# A minibinder against a DUF2283 domain

The target is a DUF2283 domain-containing protein from Actinomycetes. Its site is a set of β-strands and adjoining loops, where hydrophobic side chains lie among charged ones.

Target sequence: MRVTFDAEDNVGYIHFVEEPMPDRSARRIVAEDERGSAVVLDFDGEGRLIGVELLSARRQLHPDLLGTADRVG

Starting binder, 77 residues: LFVVELTSETIDRQVAAVERHSGSESELIERILSILREQGVDRSGVVDPRRMAEQLIRVARLEVKRRRRAAAARAAQ

This is the structural model for those sequences.
Amino acid sequence: MRVTFDAEDNVGYIHFVEEPMPDRSARRIVAEDERGSAVVLDFDGEGRLIGVELLSARRQLHPDLLGTADRVG
Amino acid sequence: LFVVELTSETIDRQVAAVERHSGSESELIERILSILREQGVDRSGVVDPRRMAEQLIRVARLEVKRRRRAAAARAAQ
């Protein structure tokens, strides 16, 4: 499991699949709570959860998890 | 507040829409909403469709960025 953090956009991504996927999921669920925090669930063609995107990473991820994340921006 | 489910075709159309867009944000919002209608996306329970479209635009733009990073990583290997 790999976590990436784009500090420029404040976006986190939790990768449940370790190999580099080529950038697309077969299906996404996009949800926003009442406070405006949004999350994306990425699924493959067989319905397996392959990743989670966090659109407000500093608020949505525990600081210890962010501290270990691979920086991508 | 919303929850929506998107197929790969809908994702690709939204990505293309944000990449090609040259008009106002209101025009892009209407385009994103029209893609949802054309694709039959269930929007029951959505209180604020404009807010949802704004978030879907952000998600689509982040997907463009993610795809570009993935393409760059493949080229480097």
């Amino acid at each position: 499991m790999r976590v990436t953090f784009d500090a420029e956009d404040n976006v986190g991504y939790i990768h449940f699949v370790e190999e580099p996927m080529p950038d697309r999921s077969a299906r996404r669920i996009v949800a926003e709570d009442e406070r405006g925090s949004a999350v994306v669930l990425d699924f493959d063609g067989e319905g397996r959860l392959i990743g989670v995107e966090l659109l407000s990473a500093r608020r949505q991820l525990h600081p210890d998890l962010l501290g270990t994340a691979d920086r991508v921006g | 507040l919303f929850v929506v489910e998107l197929t790969s075709e809908t994702i690709d159309r939204q990505v293309a829409a944000v990449e090609r867009h040259s008009g106002s944000e209101s025009e892009l919002i209407e385009r994103i909403l029209s893609i949802l209608r054309e694709q039959g996306v269930d929007r029951s329970g959505v209180v604020d469709p404009r807010r949802m479209a704004e978030q879907l635009i952000r998600v689509a733009r982040l997907e463009v960025k993610r795809r570009r990073r993935a393409a760059a990583a493949r080229a480097a290997q």

The binder's strand 1 pairs with the target backbone at R28, V30 and E32. Helix 1 begins beside target A26, and helix 3 lies across the target strands. All structures here are computed, and each change in binding reflects how a prediction model rates the interface, not a measurement.

## Strand 1 and the N-terminus

The first candidate, F2→L/L6→V/R67→V, underperforms the starting design by a wide margin in silico. Binder F2 lies against target V30, A31 and E32, whereas leucine keeps only E32. V6 preserves the backbone pairing with target R28, and V67 gives up target R24. Losing the ring may matter, but the three mutations cannot be separated.

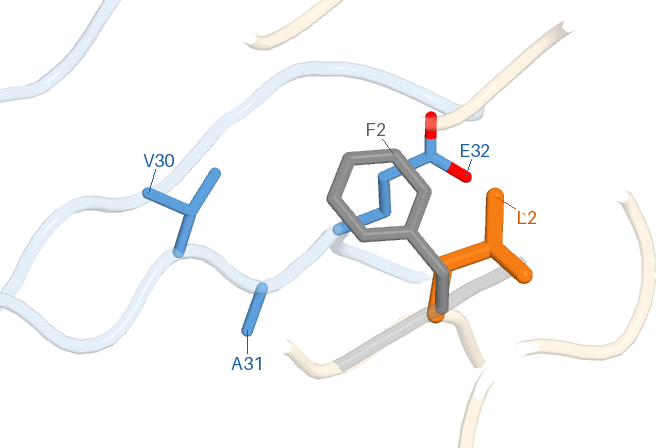
F2→L beside target V30, A31 and E32, with the old side chain gray, the new one orange and target residues blue. The close-ups each come from a single predicted structure, whose polar contacts are dashed; only those that persist from model to model count as bonds in the text.

With V4→E/L56→I/E63→N, predicted affinity decreases sharply. Binder position 4 loses its backbone hydrogen bond to target V30, and binder F2 and position 56 also lose touch with that valine. N63 cannot keep the salt bridge to target R28. A carboxylate plausibly suits these hydrophobic surroundings poorly.

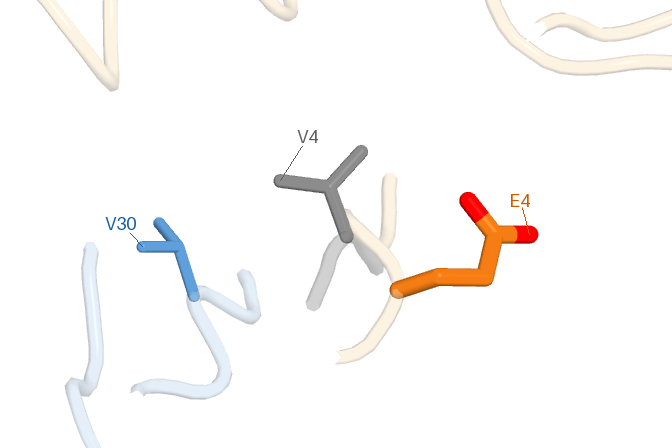
V4→E next to target V30.

L1→G/T7→D/A72→I outperforms the starting design in silico and becomes the current lead. Glycine largely gives up the contacts of binder L1 with target E32, D33 and E34. Position 7 still only grazes target A26, and position 72 makes no lasting contact. Binder Q55 gains a hydrogen bond to the target G36 backbone, but it does so in both earlier candidates too, so the contacts do not explain the gain.

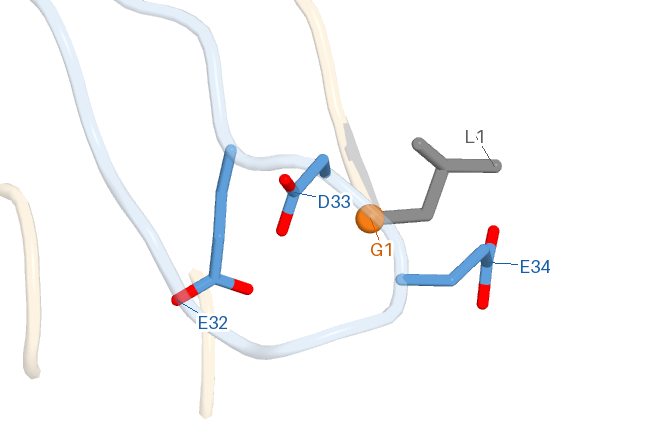
L1→G with target E32, D33 and E34.

V4→Y/R58→L is predicted to be strongly damaging. Y4 keeps the backbone pairing and rests against target V30, while binder F2 loses that contact, as if displaced. L58 drops the arginine's hydrogen bonds to the backbone of target D9 and L55. Binder R51 and Q55 also lose their polar links to target E32.

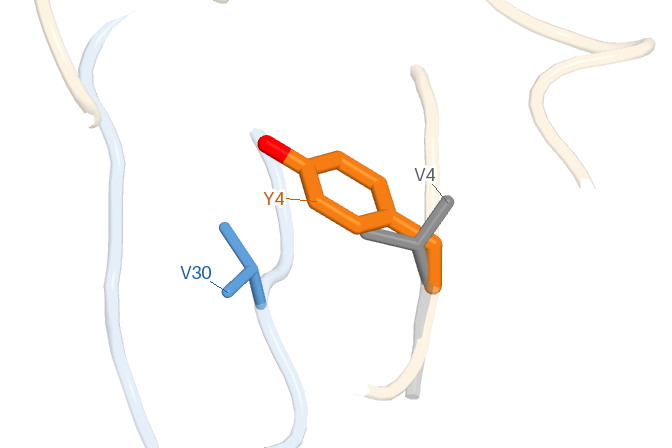
V4→Y and target V30.

## Helices 1 and 3 around target R28

I11→T/R74→P/A75→Q is predicted to be tolerated, and the current lead stays. Binder I11 lies along target R27 and R28, while threonine only brushes R28. Positions 74 and 75 have no stable target contact before or after. The full isoleucine contact appears dispensable.

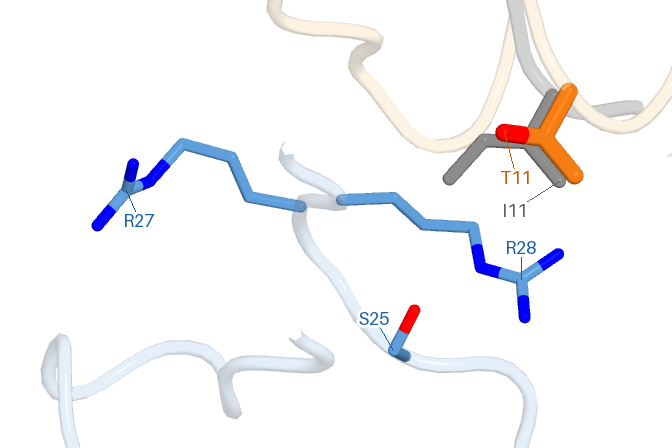
I11→T near target S25, R27 and R28.

The candidate E5→D/V59→R is expected to hurt considerably. D5 retains the salt bridge to target R27. At binder position 59, valine sits against target V40 and L55. Arginine loses V40 and pairs with target E53, but also approaches the positive target R28. Repulsion and lost hydrophobic contact may outweigh the new ion pair.

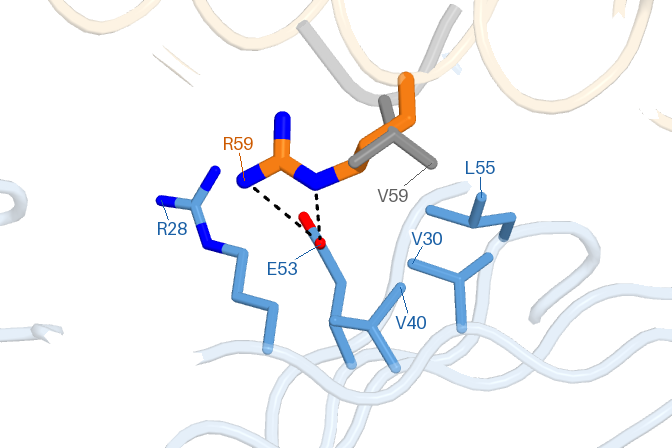
V59→R among target R28, V30, V40, E53 and L55.

Predicted affinity decreases for S8→H/I11→R/L56→F. H8 keeps the backbone hydrogen bond to target A26 but fits less closely against it, and F56 still touches target V30. R11 hydrogen-bonds to target S25, at the possible cost of bringing another positive charge near target R28. Binder R66 loses target Y13 and D42.

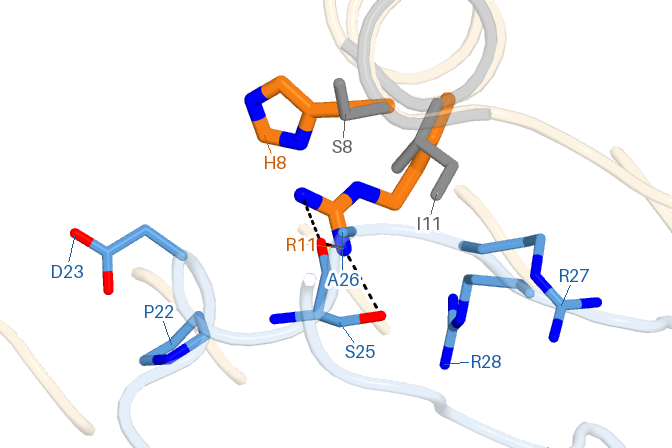
I11→R and S8→H with target S25, A26, R27 and R28.

S8→K/L56→I/A70→L performs about as well as the current lead in silico and is not carried forward. K8 keeps serine's contacts with target A26, and L70 extends from target P22 to P20 and M21. I56 loses target V30, and binder R66 loses its salt bridge to target D42. Unless the gains mask them, neither loss is costly.

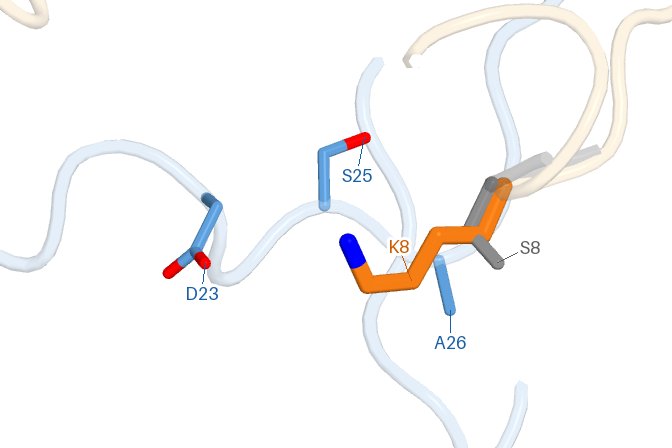
S8→K near target D23, S25 and A26.

V4→F/R66→I underperforms heavily in silico. As with tyrosine, the ring at position 4 meets target V30 while binder F2 loses it, and binder R51 loses its salt bridge to target E32. I66 touches target Y13 and H15 but cannot pair with D42. The repeated pattern suggests that an aromatic residue crowds position 4, though R66→I may contribute.

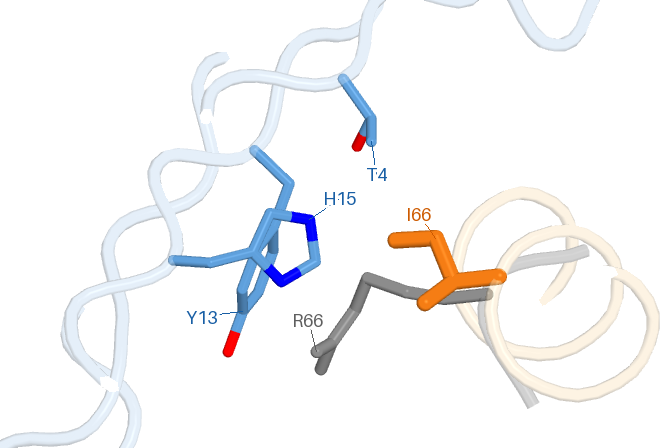
R66→I with target T4, Y13 and H15, the old binder laid onto the new pose.

V3→Y/D7→Y/I11→Y is expected to hurt. Positions 3 and 7, previously marginal, now reach target I29 and R27 respectively. Y11 hydrogen-bonds to target S25 and stays against R28 but loses R27, and the salt bridge from binder R66 to target D42 disappears. Both large replacements at position 11 accompany a decline, hinting at limited room.

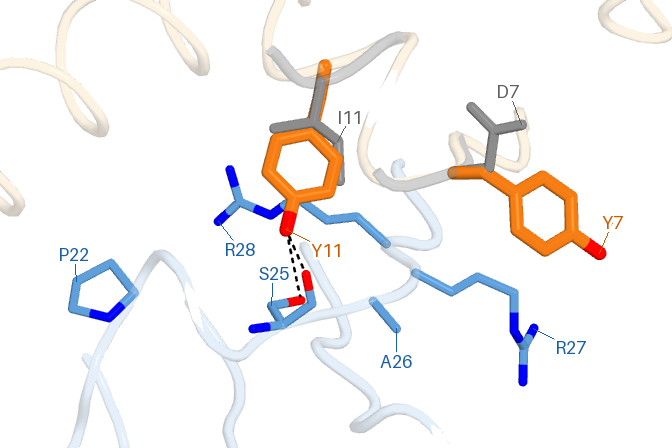
I11→Y and D7→Y beside target S25, A26, R27 and R28.

## Helix 3 across the target strands

R58→F/L62→A is predicted to be advantageous and becomes the current lead, keeping G1, D7 and I72. F58 trades the arginine's backbone hydrogen bonds for hydrophobic contact with target V11 as well as L55. A62 withdraws from target D9, V11 and L55, where leucine sat. The positions are a helical turn apart, so alanine may make room for the ring, which covers target V11 and L55 as L58 did not. Neither mutation is tested alone.

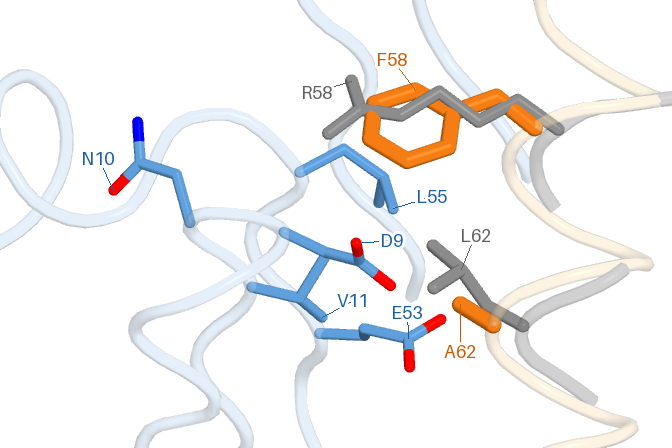
R58→F and L62→A with target D9, V11, E53 and L55.

Predicted affinity decreases steeply with I11→T/Q55→V/R67→Y. The model cannot place this candidate reliably, so its contacts are unknown. In the current lead, binder Q55 hydrogen-bonds to target E32 and the G36 backbone, which a valine side chain cannot do, and binder R67 lies against target R24. Since I11→T was tolerated earlier, suspicion falls on the other two mutations.

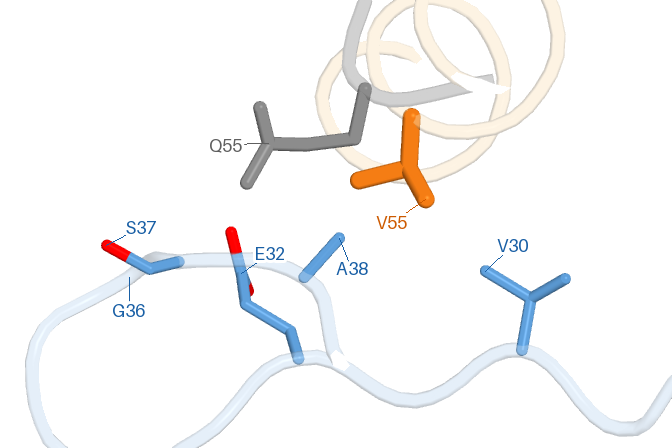
Q55→V near target E32, G36, S37 and A38, the variant laid onto the earlier design's pose.

D7→V/R74→L leaves predicted affinity essentially unchanged and is not kept. V7 only skims target A26 and R27. L74 loses the contact that arginine makes with target P22 in the current lead, while binder A70 picks it up. Both mutated positions look peripheral.

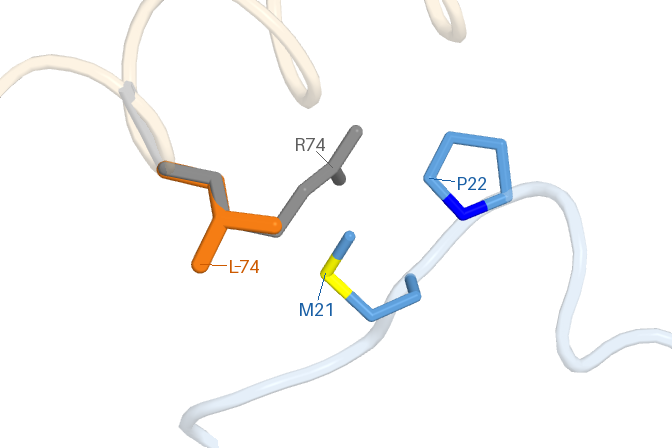
R74→L near target M21 and P22.

## The strand pair and its flanks

V3→P/E5→D is predicted to be tolerated, without displacing the current lead. P3 settles against target A31, and D5 keeps the salt bridge to target R27. Binder F2 loses target A31 and its backbone bond to E32, yet holds on to V30. That E5→D is accepted here points to V59→R as the likelier cause of the earlier drop.

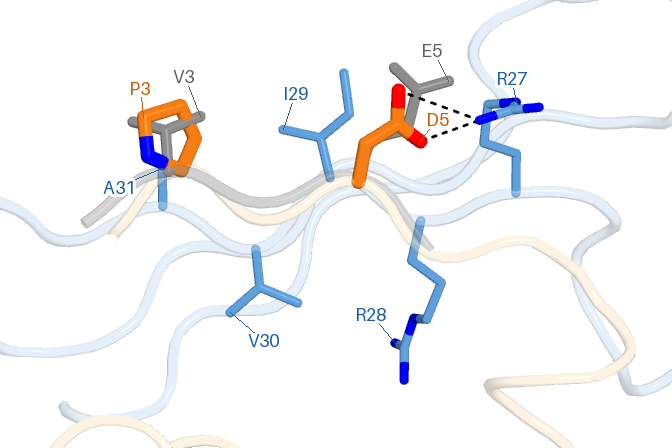
E5→D and V3→P along target R27, R28, I29, V30 and A31.

F2→Y/E5→Q/D12→V is predicted to be severely damaging. Y2 keeps target E32 but loses V30 and A31, so even an added hydroxyl may unseat the ring. Q5 and V12 give up salt bridges to target R27 and R24 respectively, and binder I11 loses target R27 and R28. Any of these could contribute.

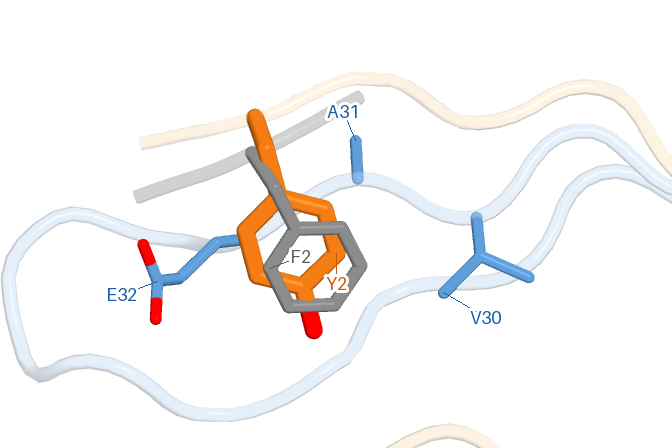
F2→Y with target V30, A31 and E32.

F2→N/R66→E falls far behind the current lead in silico. N2 adds a hydrogen bond to target E32 but, like leucine and tyrosine, loses V30 and A31. E66 abandons target Y13 and D42, plausibly repelled by the aspartate.

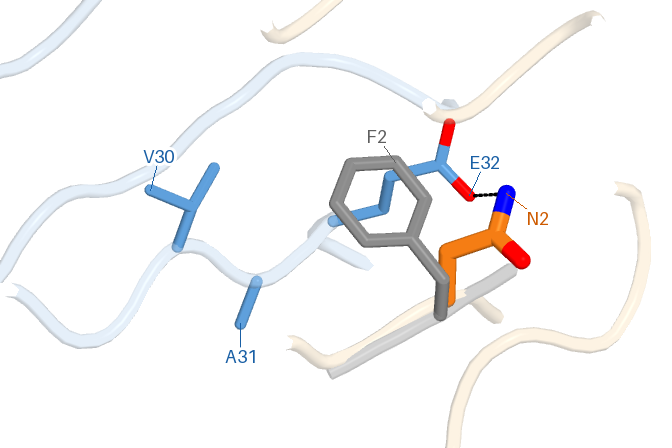
F2→N beside target V30, A31 and E32.

E5→Q/S8→R is expected neither to help nor to hurt, so the current lead stands. Q5 replaces the salt bridge to target R27 with a hydrogen bond, and R8 preserves the contacts with target A26. The charge at position 5 thus seems optional, which shifts suspicion for the earlier E5→Q candidate toward F2→Y or D12→V.

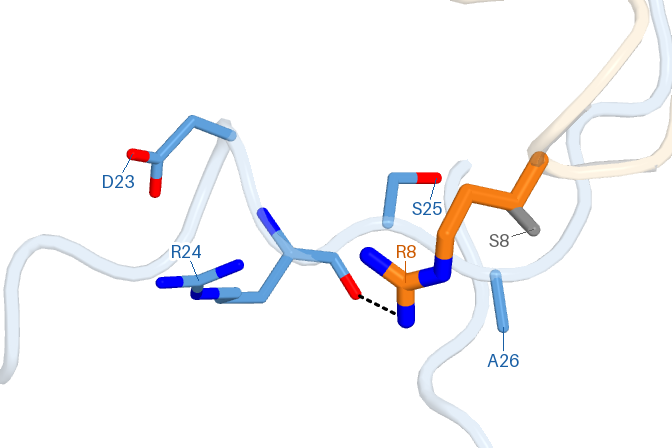
S8→R near target D23, R24, S25 and A26.

V3→S/Q55→W/R74→I roughly matches the current lead in silico and is not adopted. S3 stays marginal, and I74 keeps target P22. W55 loses the hydrogen bond to target E32 but retains the one to the G36 backbone and spreads over target G36, S37, A38 and L55. Unlike valine, tryptophan has a side-chain donor, which may explain the difference.

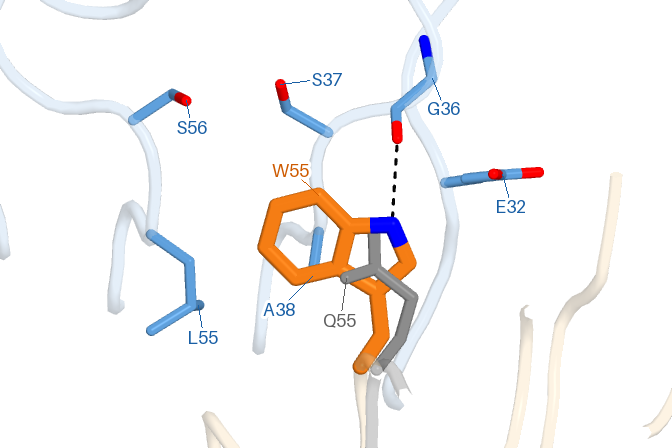
Q55→W with target E32, G36, S37, A38 and L55.

## The whole interface

The best design carries L1→G/T7→D/R58→F/L62→A/A72→I. It far outperforms the starting design in silico, and its interface is predicted with confidence.

Final binder: GFVVELDSETIDRQVAAVERHSGSESELIERILSILREQGVDRSGVVDPRRMAEQLIFVARAEVKRRRRAAIARAAQ

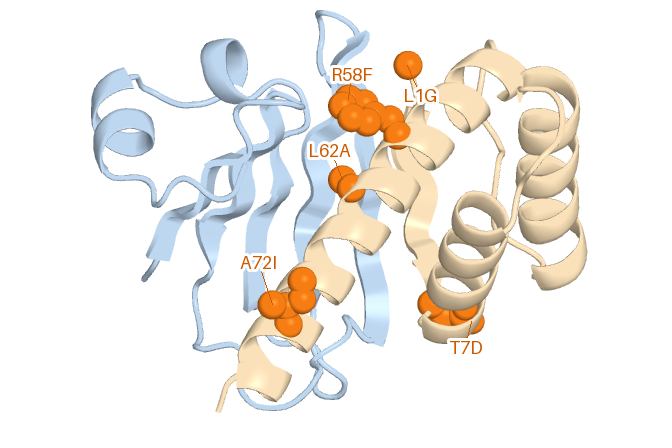
The final complex, with the target pale blue, the binder pale orange and side chains that differ from the start as orange spheres.

The predictions favor a binder strand paired with target R28, V30 and E32, with phenylalanine at position 2 and a compact valine at position 4. Every candidate in which position 2 loses target V30 does much worse, although each carries several mutations.

On helix 3, they favor F58 together with a small A62 over target V11 and L55, and hydrophobic V59 against target V40. Position 55 appears to need a donor that reaches the target G36 backbone. Binder E63, R66 and R67, facing target R28, Y13/D42 and R24 respectively, are best retained, as is D12 opposite target R24, though the evidence for each is confounded by other mutations.

Binder positions 3, 5, 7, 8 and 74 accept varied side chains. The predictions disfavor aromatic or acidic residues at position 4, large residues at position 11, and added positive charge near target R28. Extra contacts alone do not reliably raise predicted affinity.